# Mutating a nanobody against a DUF3168 domain-containing protein

The target is a DUF3168 domain-containing protein: MKIKDIRAALTALVREIAPRAPVVKTDARKPVPRPSFRIDVLPVGGGAACGGAREREVDVDIWYYPKDTDHPRDECDAVADKLLAALDGGFEAGGIWLPLDEDASCDTSQDVLACQFSVSWVETAAEEGEPMEELIYNGEELTT

The starting nanobody, numbered sequentially along its chain: EVQLVESGGGLVQAGGSLRLSCVASGIIDDDYDLAWYRQPPGNERDWVATIFLDLTFYADSVKGRFTVSRDNAKNTLYLQMNSLEPEDTATYYCWDSQNIIWGQGTLVTVSS

Here is the predicted structure of the unmutated complex.
């Protein structure tokens, strides 16, 4: 699992929500195009788990910049509803299902949409990205 | 100073095909959206197609007729347009979300 796999999955997810809004790179030197998304995926501290496995965690910020700058609230609320529905239960990235660590937090009070959440997964030190092992590891280890 | 230059527009009969090209003057990473938009005469610019990594997305009005692709070695985005209709008449623009830039556009005219 790579950071780019998570960004790619989230890019595809927001594309389905609002196909007219490109996902743009942050550039403080240029005005933000409207409508658009920005997706920041930030790796956070992780460590070795027992048994040679590694725990990985990323924080995700999804920004939506509405087309209508005079009356942005209804547009942002509509995108927020779709985004929260699409993130319900998690999403697939790099062949692995990633549940959200907690419910996403979305805020439309600043005339833009800002949504935040985190995802975590466990990888073996020898190989990364065996989706079945990671899903089963979290579920099966506790039951039998 | 990255610039996008579209080419391949022209006059074509309905049912015909055209291939548009968009050449970038600098490197464009494939993990950002590259897209085609079009502006019909007297109307707003409207989204046509997007490519991101190996994923492609299309407006409903062009699905099955248009194909977006890229050649990263040439820094070039393509739009293959088949089964053209008079409603496809527009100036077609290339968009790069990484550098937040538009091309200057290429005119496509589809006559009946």
């Amino acid at each position: 699992m790579k950071i780019k796999d998570i960004r790619a999955a989230l890019t595809a997810l927001v594309r389905e929500i609002a196909p007219r809004a490109p996902v743009v790179k942050t550039d403080a030197r240029k005005p933000v195009p409207r409508p658009s998304f920005r997706i920041d995926v930030l790796p956070v501290g992780g460590g070795a788990a027992c048994g040679g496995a590694r725990e990985r965690e990323v924080d995700v910020d999804i920004w939506y910049y509405p087309k209508d700058t005079d009356h942005p609230r209804d547009e942002c609320d509509a995108v927020a509803d779709k985004l929260l529905a699409a993130l319900d239960g998690g999403f697939e990235a790099g062949g692995i299902w990633l549940p959200l660590d907690e419910d996403a937090s979305c805020d439309t009070s600043q005339d833009v949409l800002a949504c935040q959440f985190s995802v975590s997964w466990v990888e073996t030190a020898a190989e990364e990205g065996e989706p079945m092992e990671e899903l089963i590891y979290n579920g099966e280890e506790l039951t039998t | 100073e990255v610039q996008l230059v579209e080419s391949g527009g022209g006059l074509v009969q309905a049912g015909g095909s055209l291939r548009l090209s968009c050449v970038a003057s600098g490197i464009i990473d494939d993990d950002y959206d590259l897209a085609w938009y079009r502006q019909p005469p007297g109307n707003e610019r409207d989204w046509v197609a997007t490519i991101f990594l190996d994923l492609t997305f299309y407006a409903d009005s062009v699905k099955g007729r248009f194909t977006v692709s890229r050649d990263n070695a040439k820094n070039t985005l393509y739009l293959q347009m088949n089964s053209l209709e008079p409603e496809d008449t527009a100036t077609y623009y290339c968009w790069d979300s990484q550098n937040i830039i538009w091309g200057q556009g290429t005119l496509v005219t589809v006559s009946s």

All structures and binding effects described here are computed predictions, not measurements.

## F52T, L53I and N99M

Do these mutations leave the binder's affinity intact? No, predicted affinity drops. In the starting design, CDR2's Phe52 rests against target Ala8 and Thr11, Leu53 grazes target Lys4 and Ala8, and CDR3's Asn99 makes a backbone hydrogen bond to target Lys30. Threonine may cover that helix less well than a ring, but the mutant has no reliable pose to check.

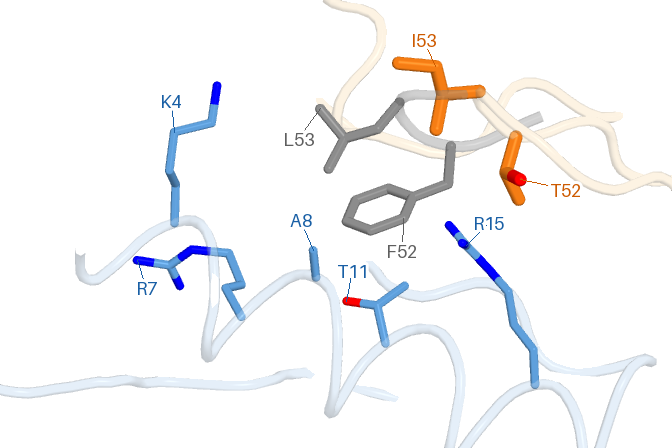
F52T and L53I near target Lys4, Ala8 and Thr11, with old side chains gray, new ones orange and target residues blue. Throughout, dashed lines are the polar contacts of just the one model drawn; the discussion ignores those that don't recur across predictions.

## D33E, F52H and Q98W

Is this mutant a stronger binder than the incumbent, still the starting design, or a weaker one? Much weaker, by prediction. CDR1's Asp33 normally forms a salt bridge with target Arg15 and a hydrogen bond to the target's Val23 backbone. Glutamate keeps the charge but reaches farther, histidine makes position 52 more polar, and tryptophan enlarges a residue that only brushed target Lys25. With the pose uncertain, any could be responsible.

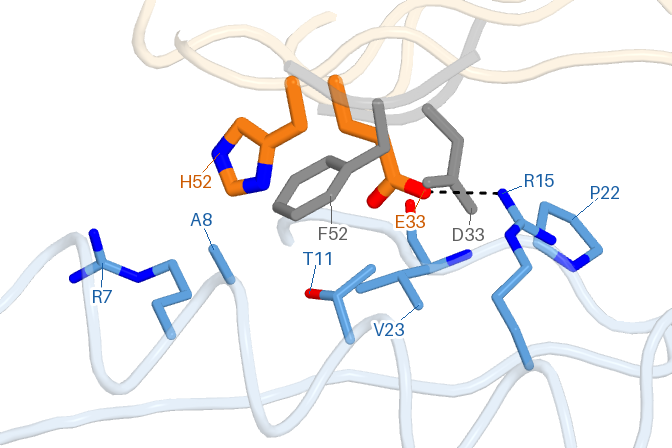
D33E and F52H near target Thr11, Arg15 and Val23.

## T50N, F52L and S97H

Do these mutations affect how the binder binds? They seem to: predicted binding weakens sharply, and no dependable pose emerges. Binder Thr50 only skims target Arg15, whereas Ser97 lies tight against the target's Val23–Lys25 stretch, hydrogen-bonding to its backbone. Histidine may crowd that spot, though Phe52's ring is also gone.

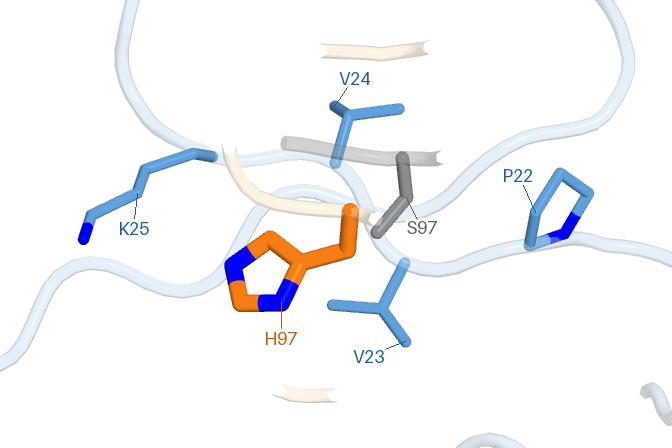
S97H beside target Val23, Val24 and Lys25.

## D31G, Y32F and D33T

What happens to binding when the binder carries these CDR1 mutations? It probably deteriorates badly. Binder Asp31 and Asp33 pair with target Arg7 and Arg15, and neither neutral replacement can form a salt bridge. Tyr32, lying against target Lys25, also loses its hydroxyl. Lost charge is a plausible cause, although the mutant cannot be placed confidently.

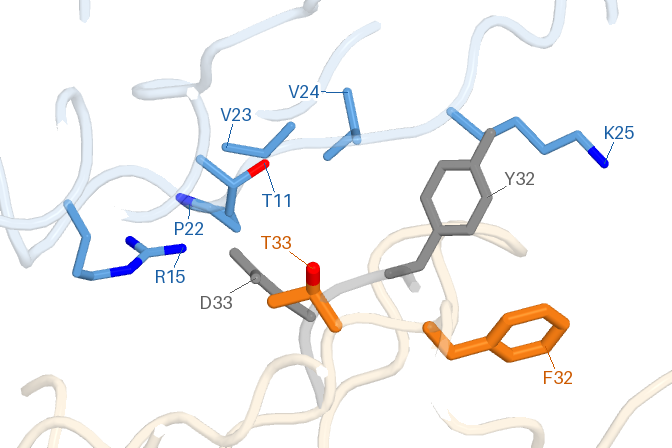
D33T and Y32F, overlaid on the earlier design's pose, near target Arg15 and Lys25.

## D54M, F57T and Q98Y

Does affinity stay intact with these mutations? It actually increases, by prediction. In CDR3, Tyr98 lies against target Lys25, which glutamine hardly reached; an aromatic ring suits lysine's long hydrocarbon stem. In CDR2, Thr57 keeps phenylalanine's contact with target Arg15 but not Ala12, and position 54 makes no lasting contact either way.

Binder Asp33 gains packing on target Pro22, while Asp31's salt bridge and Ser97's hydrogen bond to target Val23 disappear. Tyr98 may explain the gain, but it is not tested alone. All three mutations carry forward in the new incumbent.

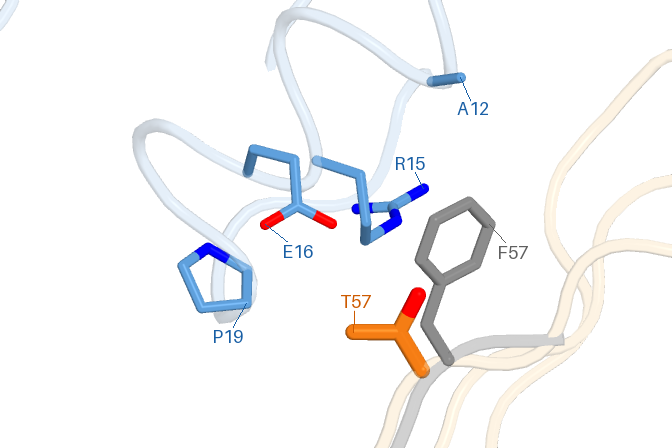
F57T near target Ala12 and Arg15.

## Y32N, D33E and L55V

Which better describes this mutant: stronger than the incumbent, or weaker? Weaker, in the prediction. The incumbent's Tyr32 spans target Arg7, Val24 and Lys25, whereas the smaller asparagine only grazes Lys25. Glu33 keeps the bridge to target Arg15 but loses Pro22 and the Val23 hydrogen bond, and Val55 gives up a faint touch on target Ala12. The binder shifts, and new framework contacts through Tyr37 and Glu44 apparently fail to compensate.

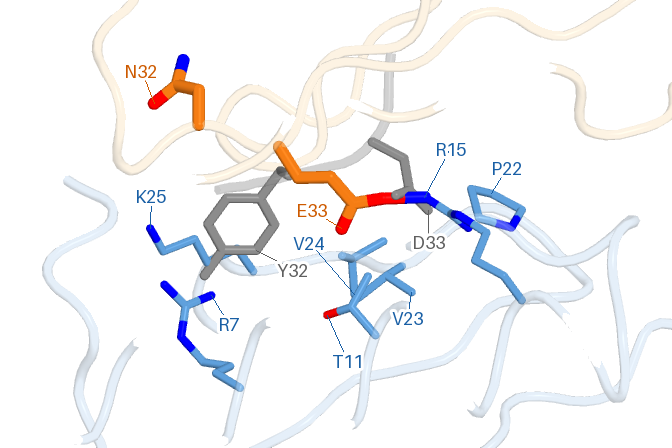
D33E and Y32N near target Arg7, Arg15, Val23 and Lys25.

## D29A, T56G and S97G

Do these mutations change binding? They seem to: predicted binding improves. Binder positions 29 and 56 have no stable target contact before or after. Gly97 gives up serine's packing on target Val24 but keeps the backbone-to-backbone hydrogen bond with Lys25, which needs no side chain.

Binder Trp95 now reaches target Val24, Asp33 packs against Val23, and Asp31 regains its bridge to Arg7. Glycine may let the neighbours settle closer, though the credit belongs to the set. All three carry forward, making this mutant the incumbent.

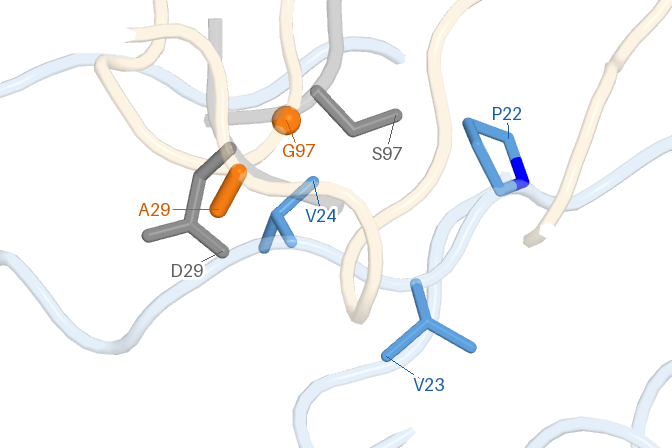
S97G and D29A, with target Pro22, Val23 and Val24.

## Y32E, Y58A and I100A

How does binding respond to these mutations? It probably deteriorates greatly, and the pose is unresolved. Binder Tyr58 has no persistent contact, but Tyr32 covers target Arg7, Val24 and Lys25, and Ile100 leans on target Lys30. Glutamate might seem suited to such basic neighbours, yet it sacrifices the ring's broad surface, while alanine shortens the reach toward Lys30.

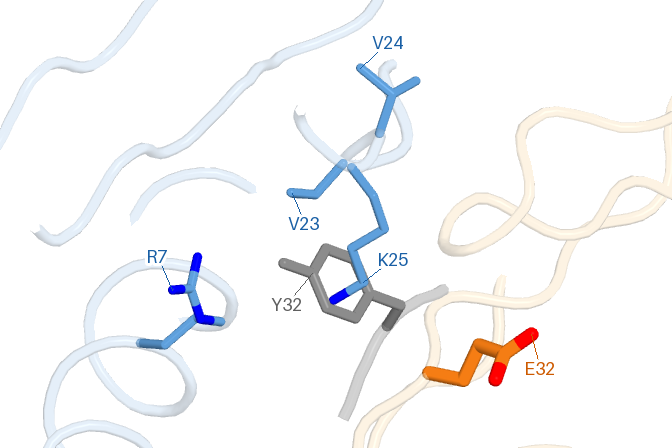
Y32E near target Arg7, Val24 and Lys25.

## Y32E, L34P and I100A

Is affinity preserved with this combination? No, predicted affinity falls steeply, again without a trustworthy pose. The same two packing side chains are removed. Binder Leu34 does not steadily touch the target, but proline there could distort the backbone next to Asp33.

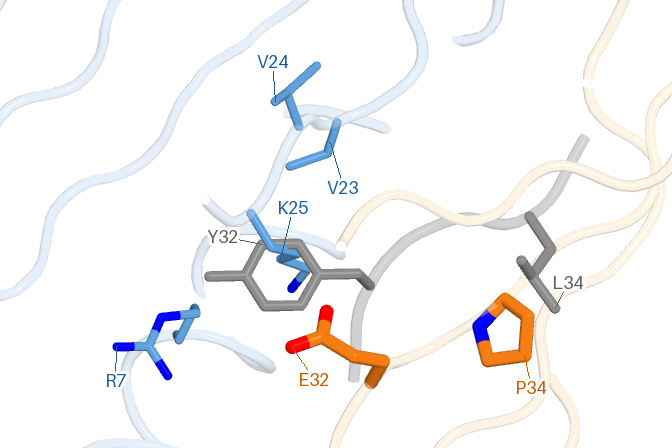
Y32E and L34P, with target Arg7, Val23, Val24 and Lys25.

## D30A, T57S and I100A

Is this a stronger binder than the incumbent, or a weaker one? A far weaker one is predicted, with no clear pose. Binder Asp30 has no regular target partner, while serine removes a methyl group from Thr57, which rests on target Arg15. Tyr32 is untouched this time, so suspicion grows around Ile100's lost packing.

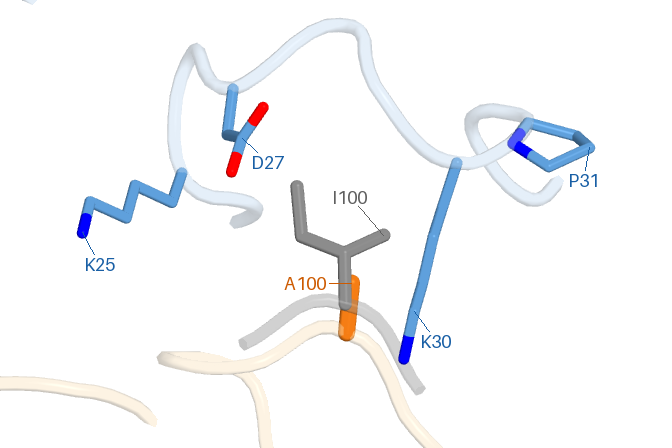
I100A near target Lys25, Asp27 and Lys30.

## D30A, Y58A and I100A

Do these mutations make a difference to binding? They seem to: predicted binding weakens greatly, leaving the pose in doubt. Of the three binder residues, only Ile100 consistently meets the target, at Lys30. That suggests its hydrophobic bulk matters, although the others could be supporting the binder's loops.

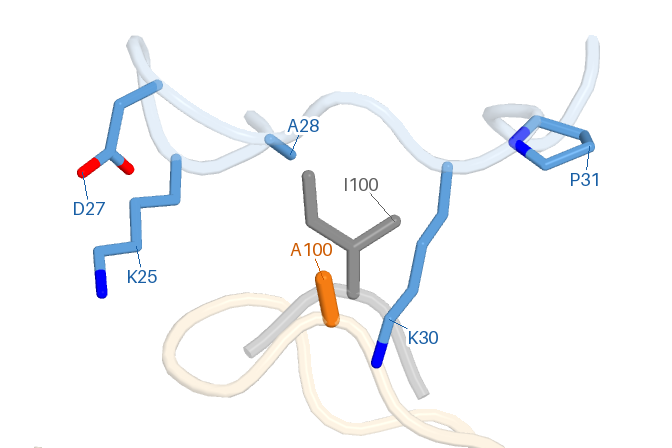
I100A with target Asp27, Lys30 and Pro31.

## D31N, Y32L and F52Y

What becomes of binding with these mutations? It probably deteriorates severely. Asn31 lacks the charge that pairs with target Arg7, Leu32 lacks the flat ring, and Tyr52 adds a hydroxyl where phenylalanine meets target Ala8 and Thr11. Each looks modest, but together they yield no credible pose.

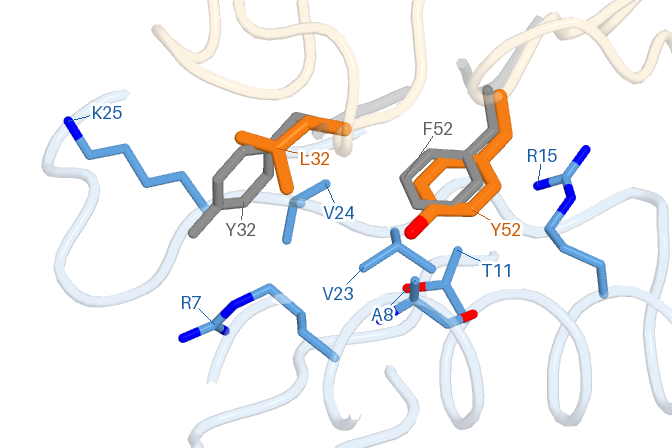
Y32L and F52Y near target Arg7, Ala8, Thr11 and Lys25.

## Y32D, D33E and G97F

Does the binder keep its affinity with these mutations? No, predicted affinity drops heavily. Asp32 removes a ring, Glu33 lengthens the partner of target Arg15, and Phe97 adds bulk where glycine bonds to the target's Lys25 backbone. All three border the same target stretch and may spoil its fit, but the pose is too uncertain to tell.

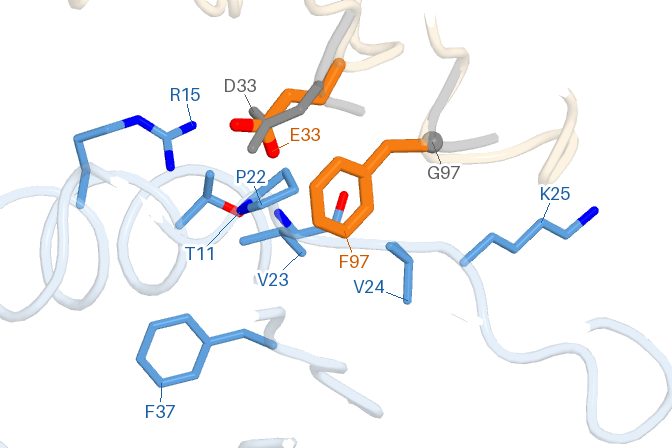
D33E and G97F, overlaid on the earlier design's pose, near target Arg15, Val23 and Lys25.

## D33E, F52H and G97S

Does this mutant bind more strongly than the incumbent, or more weakly? Far more weakly, by prediction. Glu33 keeps both polar links, to target Arg15 and Val23, but loses its packing on Pro22 and Val23. His52 touches target Ala8 but no longer Thr11, and Ser97 restores a hydrogen bond to Val23.

The binder shifts: Tyr32 leaves target Arg7 and Val24, while framework Glu44 gains salt bridges to target Arg20 and Lys67. Extra polar contacts apparently cannot replace close packing.

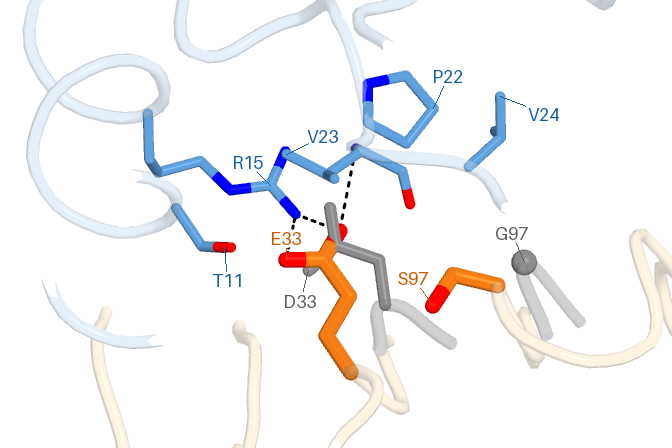
D33E and G97S near target Arg15, Pro22, Val23 and Val24.

## D33M, F52Y and I100D

Is binding affected by these mutations? It seems so: predicted binding weakens drastically, and no firm pose is found. Met33 cannot form a salt bridge with target Arg15, and Tyr52 adds polarity near target Ala8. Asp100 could in principle pair with target Lys30, but it gives up isoleucine's nonpolar surface.

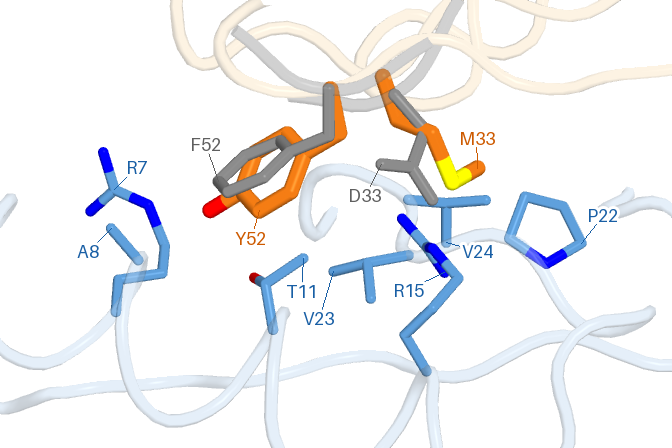
D33M and F52Y, overlaid on the earlier design's pose, near target Ala8, Thr11 and Arg15.

## Y32E, W95F and Y98W

What happens to binding when the binder carries this set? It probably deteriorates a great deal. Glu32 holds none of tyrosine's contacts, despite the positive charges nearby. Phe95 keeps target Pro22 and Pro33 but loses tryptophan's contact with Val24, while Trp98 still lies on target Lys25. As the pose shifts, binder Asp33 loses its packing and Ile100 moves from target Lys30 to Val24, suggesting a broadly disturbed fit.

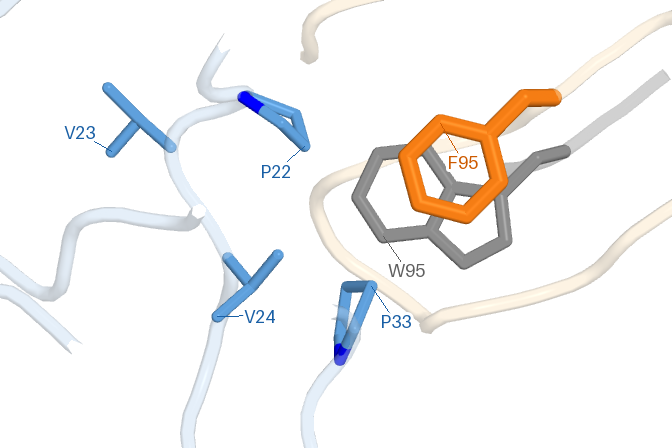
W95F near target Pro22, Val24 and Pro33.

## What this target wants from a binder

The best design carries D29A, D54M, T56G, F57T, S97G and Q98Y. It is predicted to bind far better than the start, with moderate confidence in its interface.

Its sequence: EVQLVESGGGLVQAGGSLRLSCVASGIIADDYDLAWYRQPPGNERDWVATIFLMLGTYADSVKGRFTVSRDNAKNTLYLQMNSLEPEDTATYYCWDGYNIIWGQGTLVTVSS

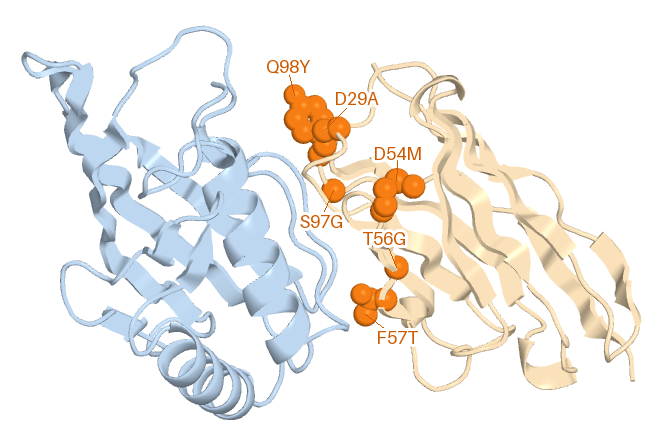
The final complex, with the target pale blue, the binder pale orange and side chains that differ from the start as orange spheres.

The predictions favor acidic binder residues facing the target's arginines: Asp31 at Arg7, framework Asp46 at Arg20, and the short Asp33 at Arg15, where it also bonds to the Val23 backbone. They favor aromatic packing, with binder Phe52 on target Ala8 and Thr11, Trp47 on Pro19 and Arg20, Trp95 on Pro22, Val24 and Pro33, and Tyr32 and Tyr98 on Lys25. Binder position 97 appears best kept small, its backbone bonded to target Lys25, while Asn99's backbone bond and the hydrophobic Ile100 hold target Lys30. Threonine suffices at binder position 57.

The predictions discourage bulk at 97, lengthening or neutralizing Asp33, replacing Phe52, and trading Tyr32 or Ile100 for smaller or acidic residues. Because every mutant combines mutations, these preferences are inferences from recurring patterns.